Side-chain swaps in a minibinder against Immunity protein 53

A tryptophan lies among the strands of Immunity protein 53 from Nocardioidaceae, on a surface that mixes nonpolar, polar and charged side chains. This protein, possibly represented here by a single domain, is the target of a 93-residue helical minibinder. Every structure, and every gain, loss or tie described, is a computed estimate rather than a measurement.

Target sequence: MLNYLDLLMEWTQDWNGVGRPGPSARAQLGDANVEKPSAWLVLEGEDAAGQLTVWDSGECELEAYRVADGAVVMLEHRDLSTAEDLWSACQALVVACGGTTG

Starting binder: MSEIEELKEALEELLEVLEPHNERDRQIMEEFLDILERADVEDDDIEELEEALEAKNPAAFFSVLKRIRKREGSSEFFTAYVSIFLLVVRALR

A model of the two together, with the target as the first chain:
Amino acid sequence: MLNYLDLLMEWTQDWNGVGRPGPSARAQLGDANVEKPSAWLVLEGEDAAGQLTVWDSGECELEAYRVADGAVVMLEHRDLSTAEDLWSACQALVVACGGTTG
Amino acid sequence: MSEIEELKEALEELLEVLEPHNERDRQIMEEFLDILERADVEDDDIEELEEALEAKNPAAFFSVLKRIRKREGSSEFFTAYVSIFLLVVRALR
């Protein structure tokens, strides 16, 4: 059984540990004592900011907006099945916030 | 009533425009306000946040948040300020 919340926290740690150019990242675990626990990743890029929320069910929501005017850059819902699905979602958000996956 | 309590009331009104049972958004708001109460934030900064919300101006709101982040510098504020910005953008869209 995959633990998507832990995987998001691990991805974020790895992203920050590389010291690469690109959006700043931070992740947070939500309240564990709720019906549907979640975690979320925030990215701040130069021109856009974004958030990825994942629930322990594998449901995932991606959103990104331009900082200057709030225009939508990304709004997506995904149902994750593998760890690679979560990594792909995180990479998509990085690109939406002006980063590269390299 | 403190400036932070007035900001809380303004943000709670925004939550009512959003899906009201979203536990994530409520937690984001509560953590943001808690961090602001612990940080040495000027009342003028809080007042400017309220004014940006009244003007329905998410760019102005974010500009004030960035100014506060420069003074505060903590990594916990970083997560809070990005998340609250996105909440405001959604509510004012």
């Amino acid at each position: 059984m995959l633990n998507y919340l832990d995987l998001l926290m691990e991805w974020t740690q790895d992203w920050n540990g590389v010291g690469r150019p690109g959006p700043s990242a931070r992740a947070q675990l939500g309240d564990a004592n709720v019906e549907k626990p979640s975690a979320w990743l925030v990215l701040e890029g130069e021109d856009a900011a974004g958030q990825l929320t994942v629930w322990d069910s594998g449901e995932c929501e991606l959103e990104a907006y331009r900082v200057a005017d709030g225009a939508v850059v990304m709004l997506e819902h995904r149902d994750l099945s593998t760890a690679e699905d979560l990594w792909s979602a995180c990479q998509a958000l990085v690109v939406a916030c002006g980063g590269t996956t390299g | 009533m403190s400036e932070i309590e007035e900001l809380k009331e303004a943000l709670e009104e925004l939550l009512e425009v959003l899906e009201p049972h979203n536990e994530r958004d409520r937690q984001i708001m509560e953590e943001f306000l808690d961090i602001l109460e612990r940080a040495d934030v000027e009342d003028d900064d809080i007042e400017e946040l309220e004014e940006a919300l009244e003007a329905k101006n998410p760019a102005a709101f974010f500009s004030v948040l960035k100014r506060i982040r420069k003074r505060e510098g903590s990594s916990e504020f970083f997560t809070a300020y990005v998340s609250i910005f996105l909440l405001v953008v959604r509510a004012l869209r």

Binder helix 2 covers the tryptophan, target W40, while helices 4 and 5 meet the surface around target R26, E44 and Y65. Each variant is made from and compared with the working design, the best so far. Swaps always refer to binder residues.

(1) Basically, V89→K pushes predicted binding downward. In helix 5, the valine packs against target Y65 and G70. The lysine variant yields no reliable bound arrangement, but a long, charged side chain plausibly suits this snug spot poorly.

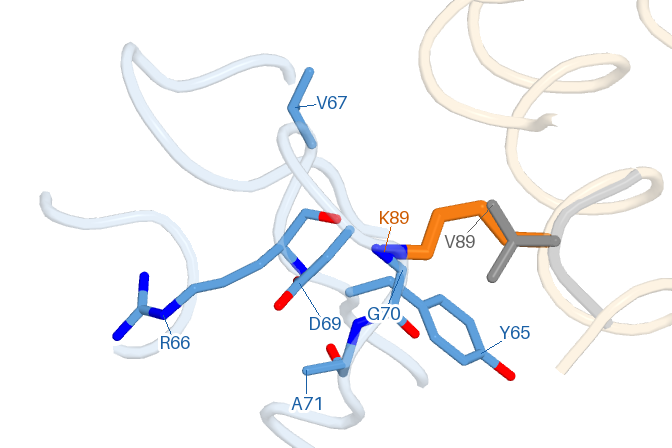
V89→K overlaid on the earlier design's pose near target Y65 and G70, with the old side chain gray, the new one orange and target residues blue. Throughout, dashed lines are the polar contacts of just the one model drawn; the description keeps to bonds found in a majority of the models.

(2) Once the V82→F variant is considered, binding is expected to decrease. This helix 5 valine rests on target V42. With phenylalanine the complex cannot be modelled with confidence, perhaps because the rigid ring needs more room than is available.

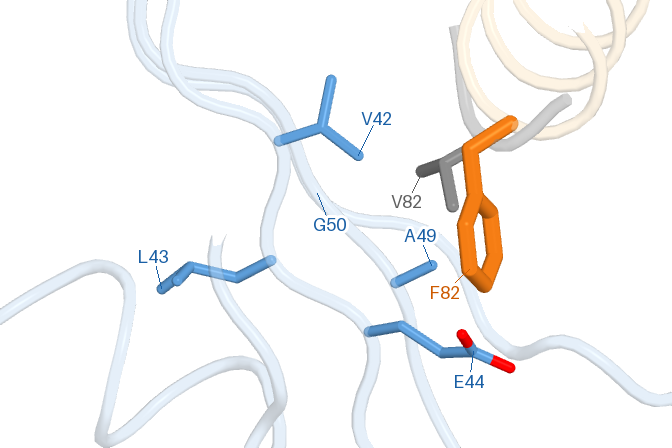
V82→F beside target V42, E44 and A49.

(3) Predicted binding after R69→E remains comparable. The helix 4 arginine forms a salt bridge with target E44, whereas the glutamate makes no lasting contact. Binder K66 picks up the bridge, which may offset the loss. The working design keeps R69.

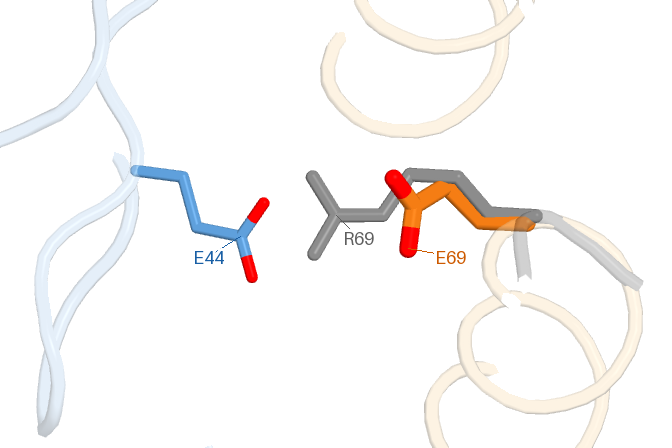
R69→E with target E44.

(4) For the F62→R variant, the computed affinity declines. The helix 4 phenylalanine lies against target V67, and its replacement leaves the binder's placement uncertain. A flexible, charged arginine is probably a poor substitute for a ring on this nonpolar neighbor.

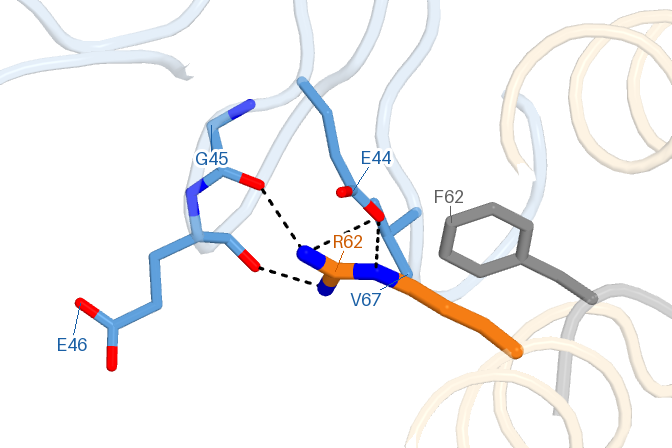
F62→R near target E44 and V67.

(5) All told, the F62→Y variant is predicted to bind more strongly. Tyrosine preserves the ring contact with target V67 and adds a hydrogen bond to target E44, against which binder Y81 and V82 now also pack. The hydroxyl appears to supply a polar partner without sacrificing packing. Y62 enters the working design.

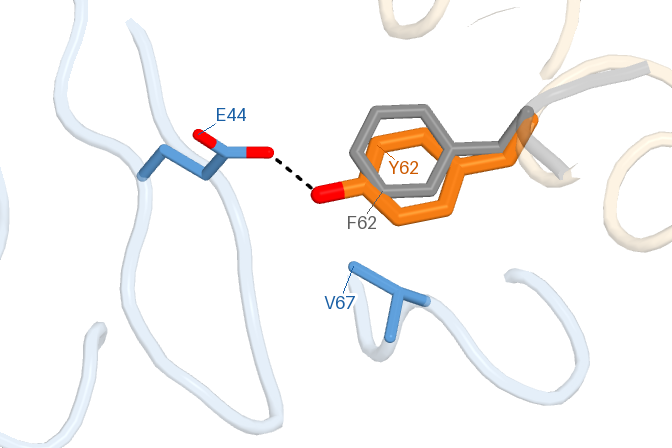
F62→Y with target E44 and V67.

(6) Basically, R69→E, now alongside Y62, leaves predicted binding where it is. Position 69 again loses its bridge to target E44, and binder K66 again supplies one. The two basic residues seem interchangeable in this role, and R69 stays.

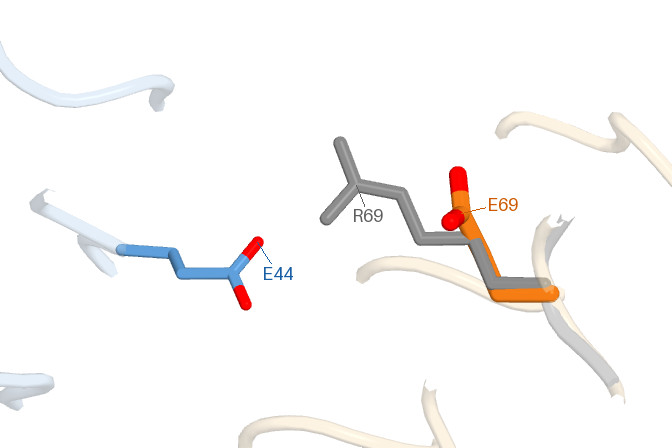
R69→E and target E44.

(7) Once the E31→N/S75→D variant is considered, binding is expected to increase. In helix 2, binder E31 hydrogen-bonds to target Q28, which the shorter asparagine only grazes. In helix 5, serine scarcely reaches target R26, whereas aspartate packs against it and forms a salt bridge. Binder R90 and R93 also gain packing on target Y65. The new charge pair is a plausible contributor, but this variant cannot separate the swaps. Both are carried forward.

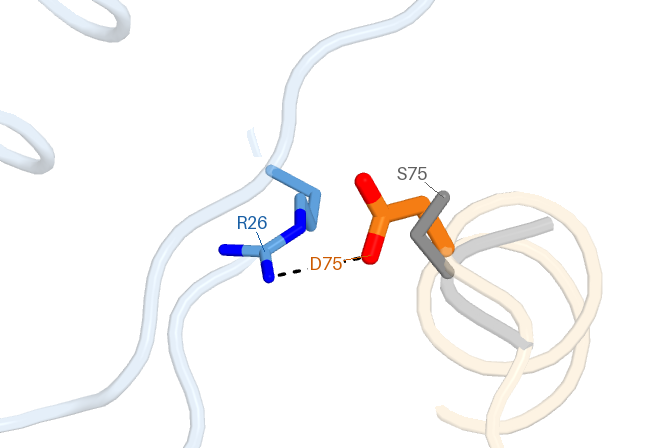
S75→D with target R26.

(8) Modelled binding after R24→L deteriorates. Leucine retains this helix 2 position's packing on target W40 and T53, but loses the arginine's hydrogen bond to T53 and salt bridge with target E63. Binder Q27 also loses its packing on W40. Nonpolar contact alone seems insufficient here.

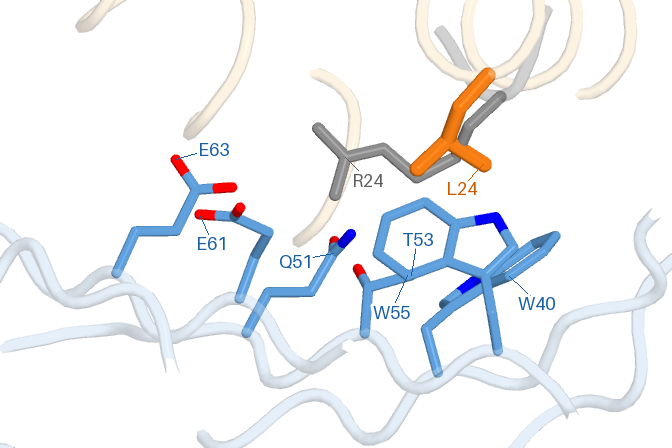
R24→L among target W40, T53, E61 and E63.

(9) For the F78→S variant, the predicted affinity holds steady. The helix 5 ring spans target S24, A25, R26, V42 and E44, while serine touches only R26. Neighboring contacts shift, and binder R69 comes close to the like-charged R26. The contacts do not explain why losing so much packing costs so little. F78 is retained.

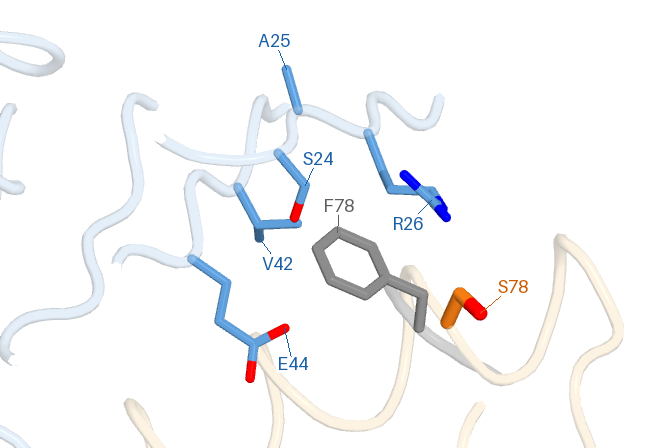
F78→S over target S24, A25, R26, V42 and E44.

(10) All told, the I28→Q variant is predicted to bind far more strongly. Like isoleucine, the helix 2 glutamine packs on target W40, but its amide also hydrogen-bonds to target Q51. The gain likely comes from serving both the aromatic surface and its polar neighbor. Binder Q28 joins the working design.

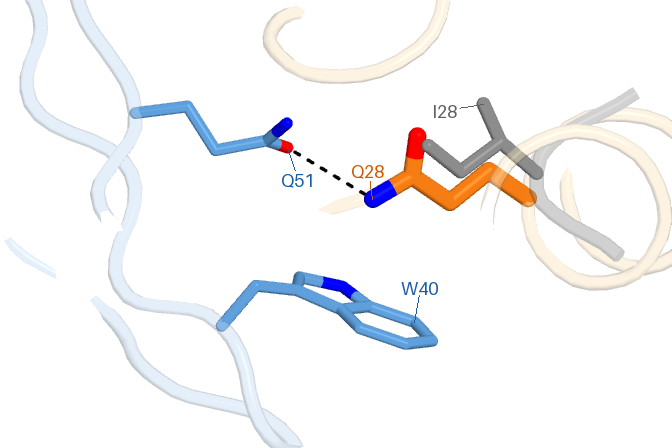
I28→Q with target W40 and Q51.

(11) Basically, V82→I moves predicted binding neither way. Isoleucine keeps the contact with target V42 and extends to E44 and A49, without evident benefit. The position seems to accommodate a little extra bulk, though not the ring of variant 2. Valine remains.

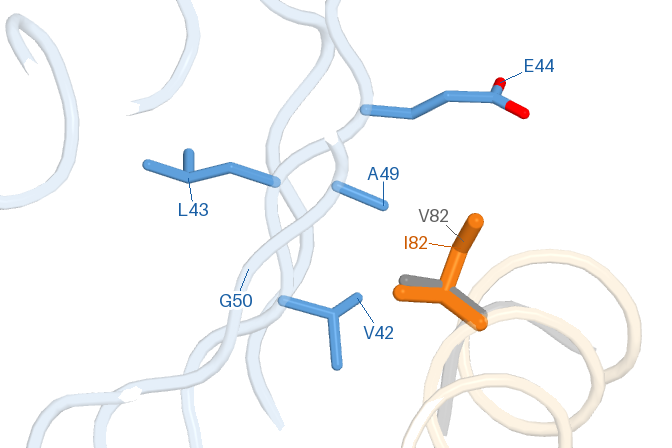
V82→I beside target V42, E44 and A49.

(12) Once the N31→E variant is considered, binding is expected to decrease. Glutamate restores the hydrogen bond to target Q28, and some contacts appear elsewhere, including the bridge from binder R69 to target E44. However, binder Y81 loses its hydrogen bond and packing with E44, and binder D75 its packing on target R26. These distant shifts may outweigh the recovered bond. Asparagine stays, and its advantage here suggests that it contributed in variant 7.

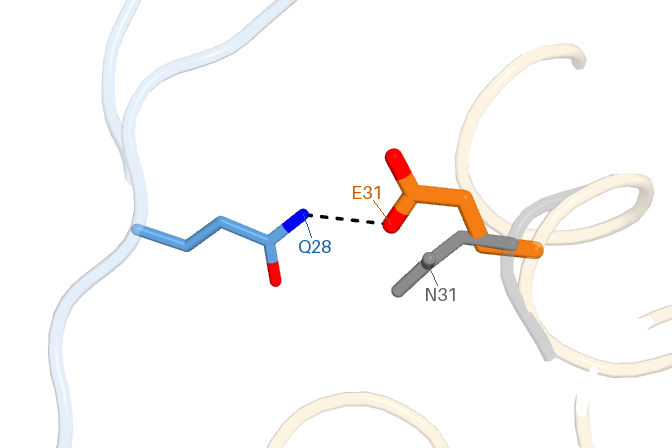
N31→E with target Q28.

(13) Predicted binding after V89→W worsens. Tryptophan gives up the valine's contact with target Y65 and lies against the target loop at D69 and G70, while binder F85 loses its packing on target A49. The large ring may be unable to fit where valine sits.

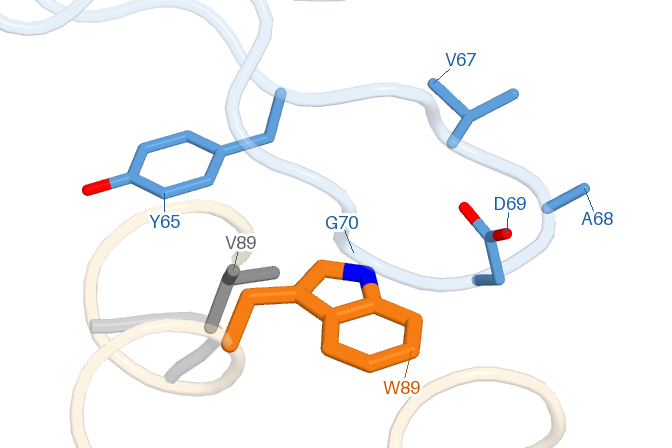
V89→W near target Y65, D69 and G70.

(14) For the V89→F variant, the computed affinity declines. Phenylalanine touches target V67, D69 and G70, but the position again loses target Y65, and binder F85 again loses target A49. Together with lysine and tryptophan, this points to a size limit, and valine stays.

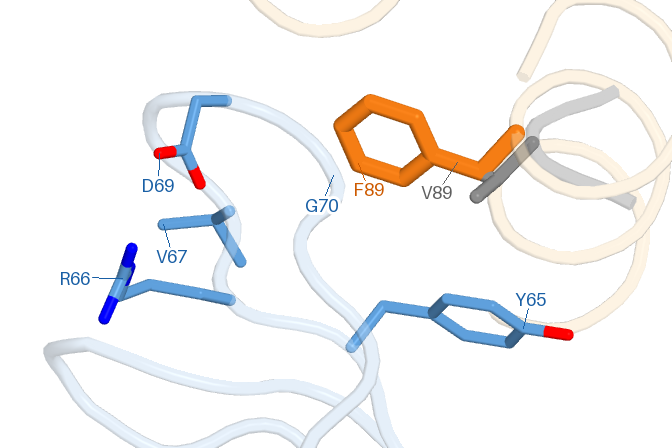
V89→F near target Y65, V67, D69 and G70.

(15) All told, the Q28→M variant is predicted to bind far more weakly. Methionine, similar in length to glutamine, still packs on target W40 but makes no hydrogen bond to target Q51. Binder Q27 also loses its packing on W40. Since isoleucine fares much worse than glutamine too, the amide is probably the decisive feature.

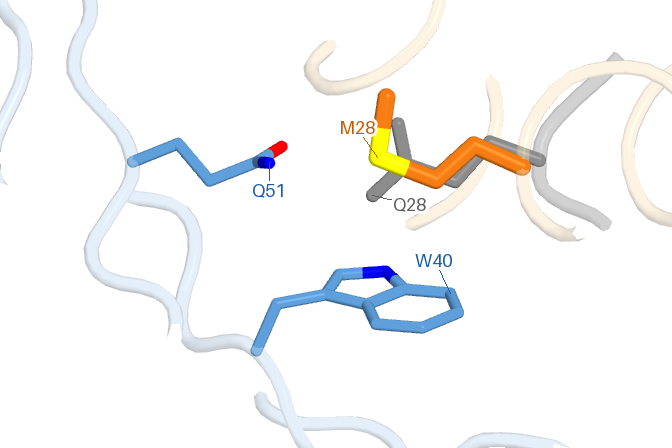
Q28→M with target W40 and Q51.

(16) Basically, L86→V pushes predicted binding upward. In helix 5, the smaller valine keeps leucine's contacts with target G50, Q51 and Y65, trading A49 for E63. Binder A59 also gains packing on target A68. A shorter side chain may let the binder settle more closely, although the contacts do not establish this. V86 is adopted.

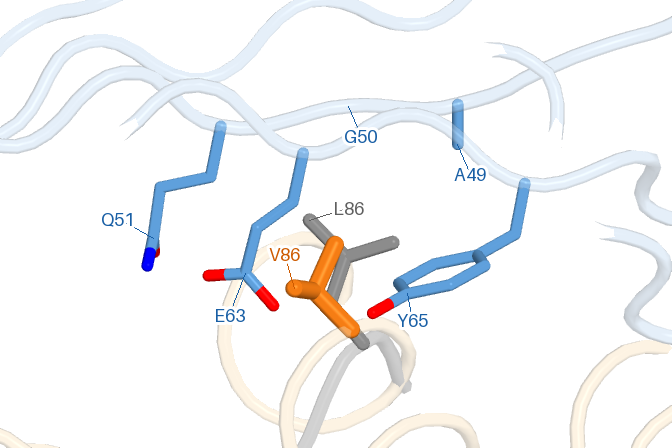
L86→V among target A49, G50, Q51, E63 and Y65.

The best design overall carries I28→Q/E31→N/F62→Y/S75→D/L86→V. It is predicted to bind far better than the starting binder, and its interface is modelled with confidence.

Final binder: MSEIEELKEALEELLEVLEPHNERDRQQMENFLDILERADVEDDDIEELEEALEAKNPAAFYSVLKRIRKREGSDEFFTAYVSIFVLVVRALR

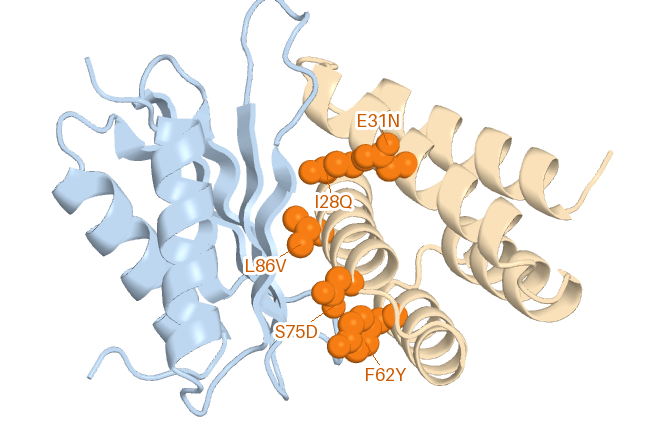
The final complex, with the target pale blue, the binder pale orange and the side chains that differ from the start as orange spheres.

Against this target, the predictions favor side chains that combine packing with a well-placed polar group. Around target W40, these are binder Q28, bonded to target Q51, and binder R24, bonded to target T53 and finally bridged to target E61. Nonpolar replacements fare worse at both, especially at position 28. Binder position 62 similarly favors tyrosine, which joins target V67 and E44, over phenylalanine or arginine.

Along helix 5, the predictions favor compact nonpolar residues: valine or isoleucine at 82, and valine at 86 and 89. Phenylalanine at 82, and lysine or large rings at 89, are best avoided. Asparagine is preferred to glutamate at binder position 31, while D75 complements target R26 but is never tested alone. Binder positions 69 and 78 tolerate the swaps tried, so a salt bridge or broad contact does not by itself mark a residue as essential to predicted binding.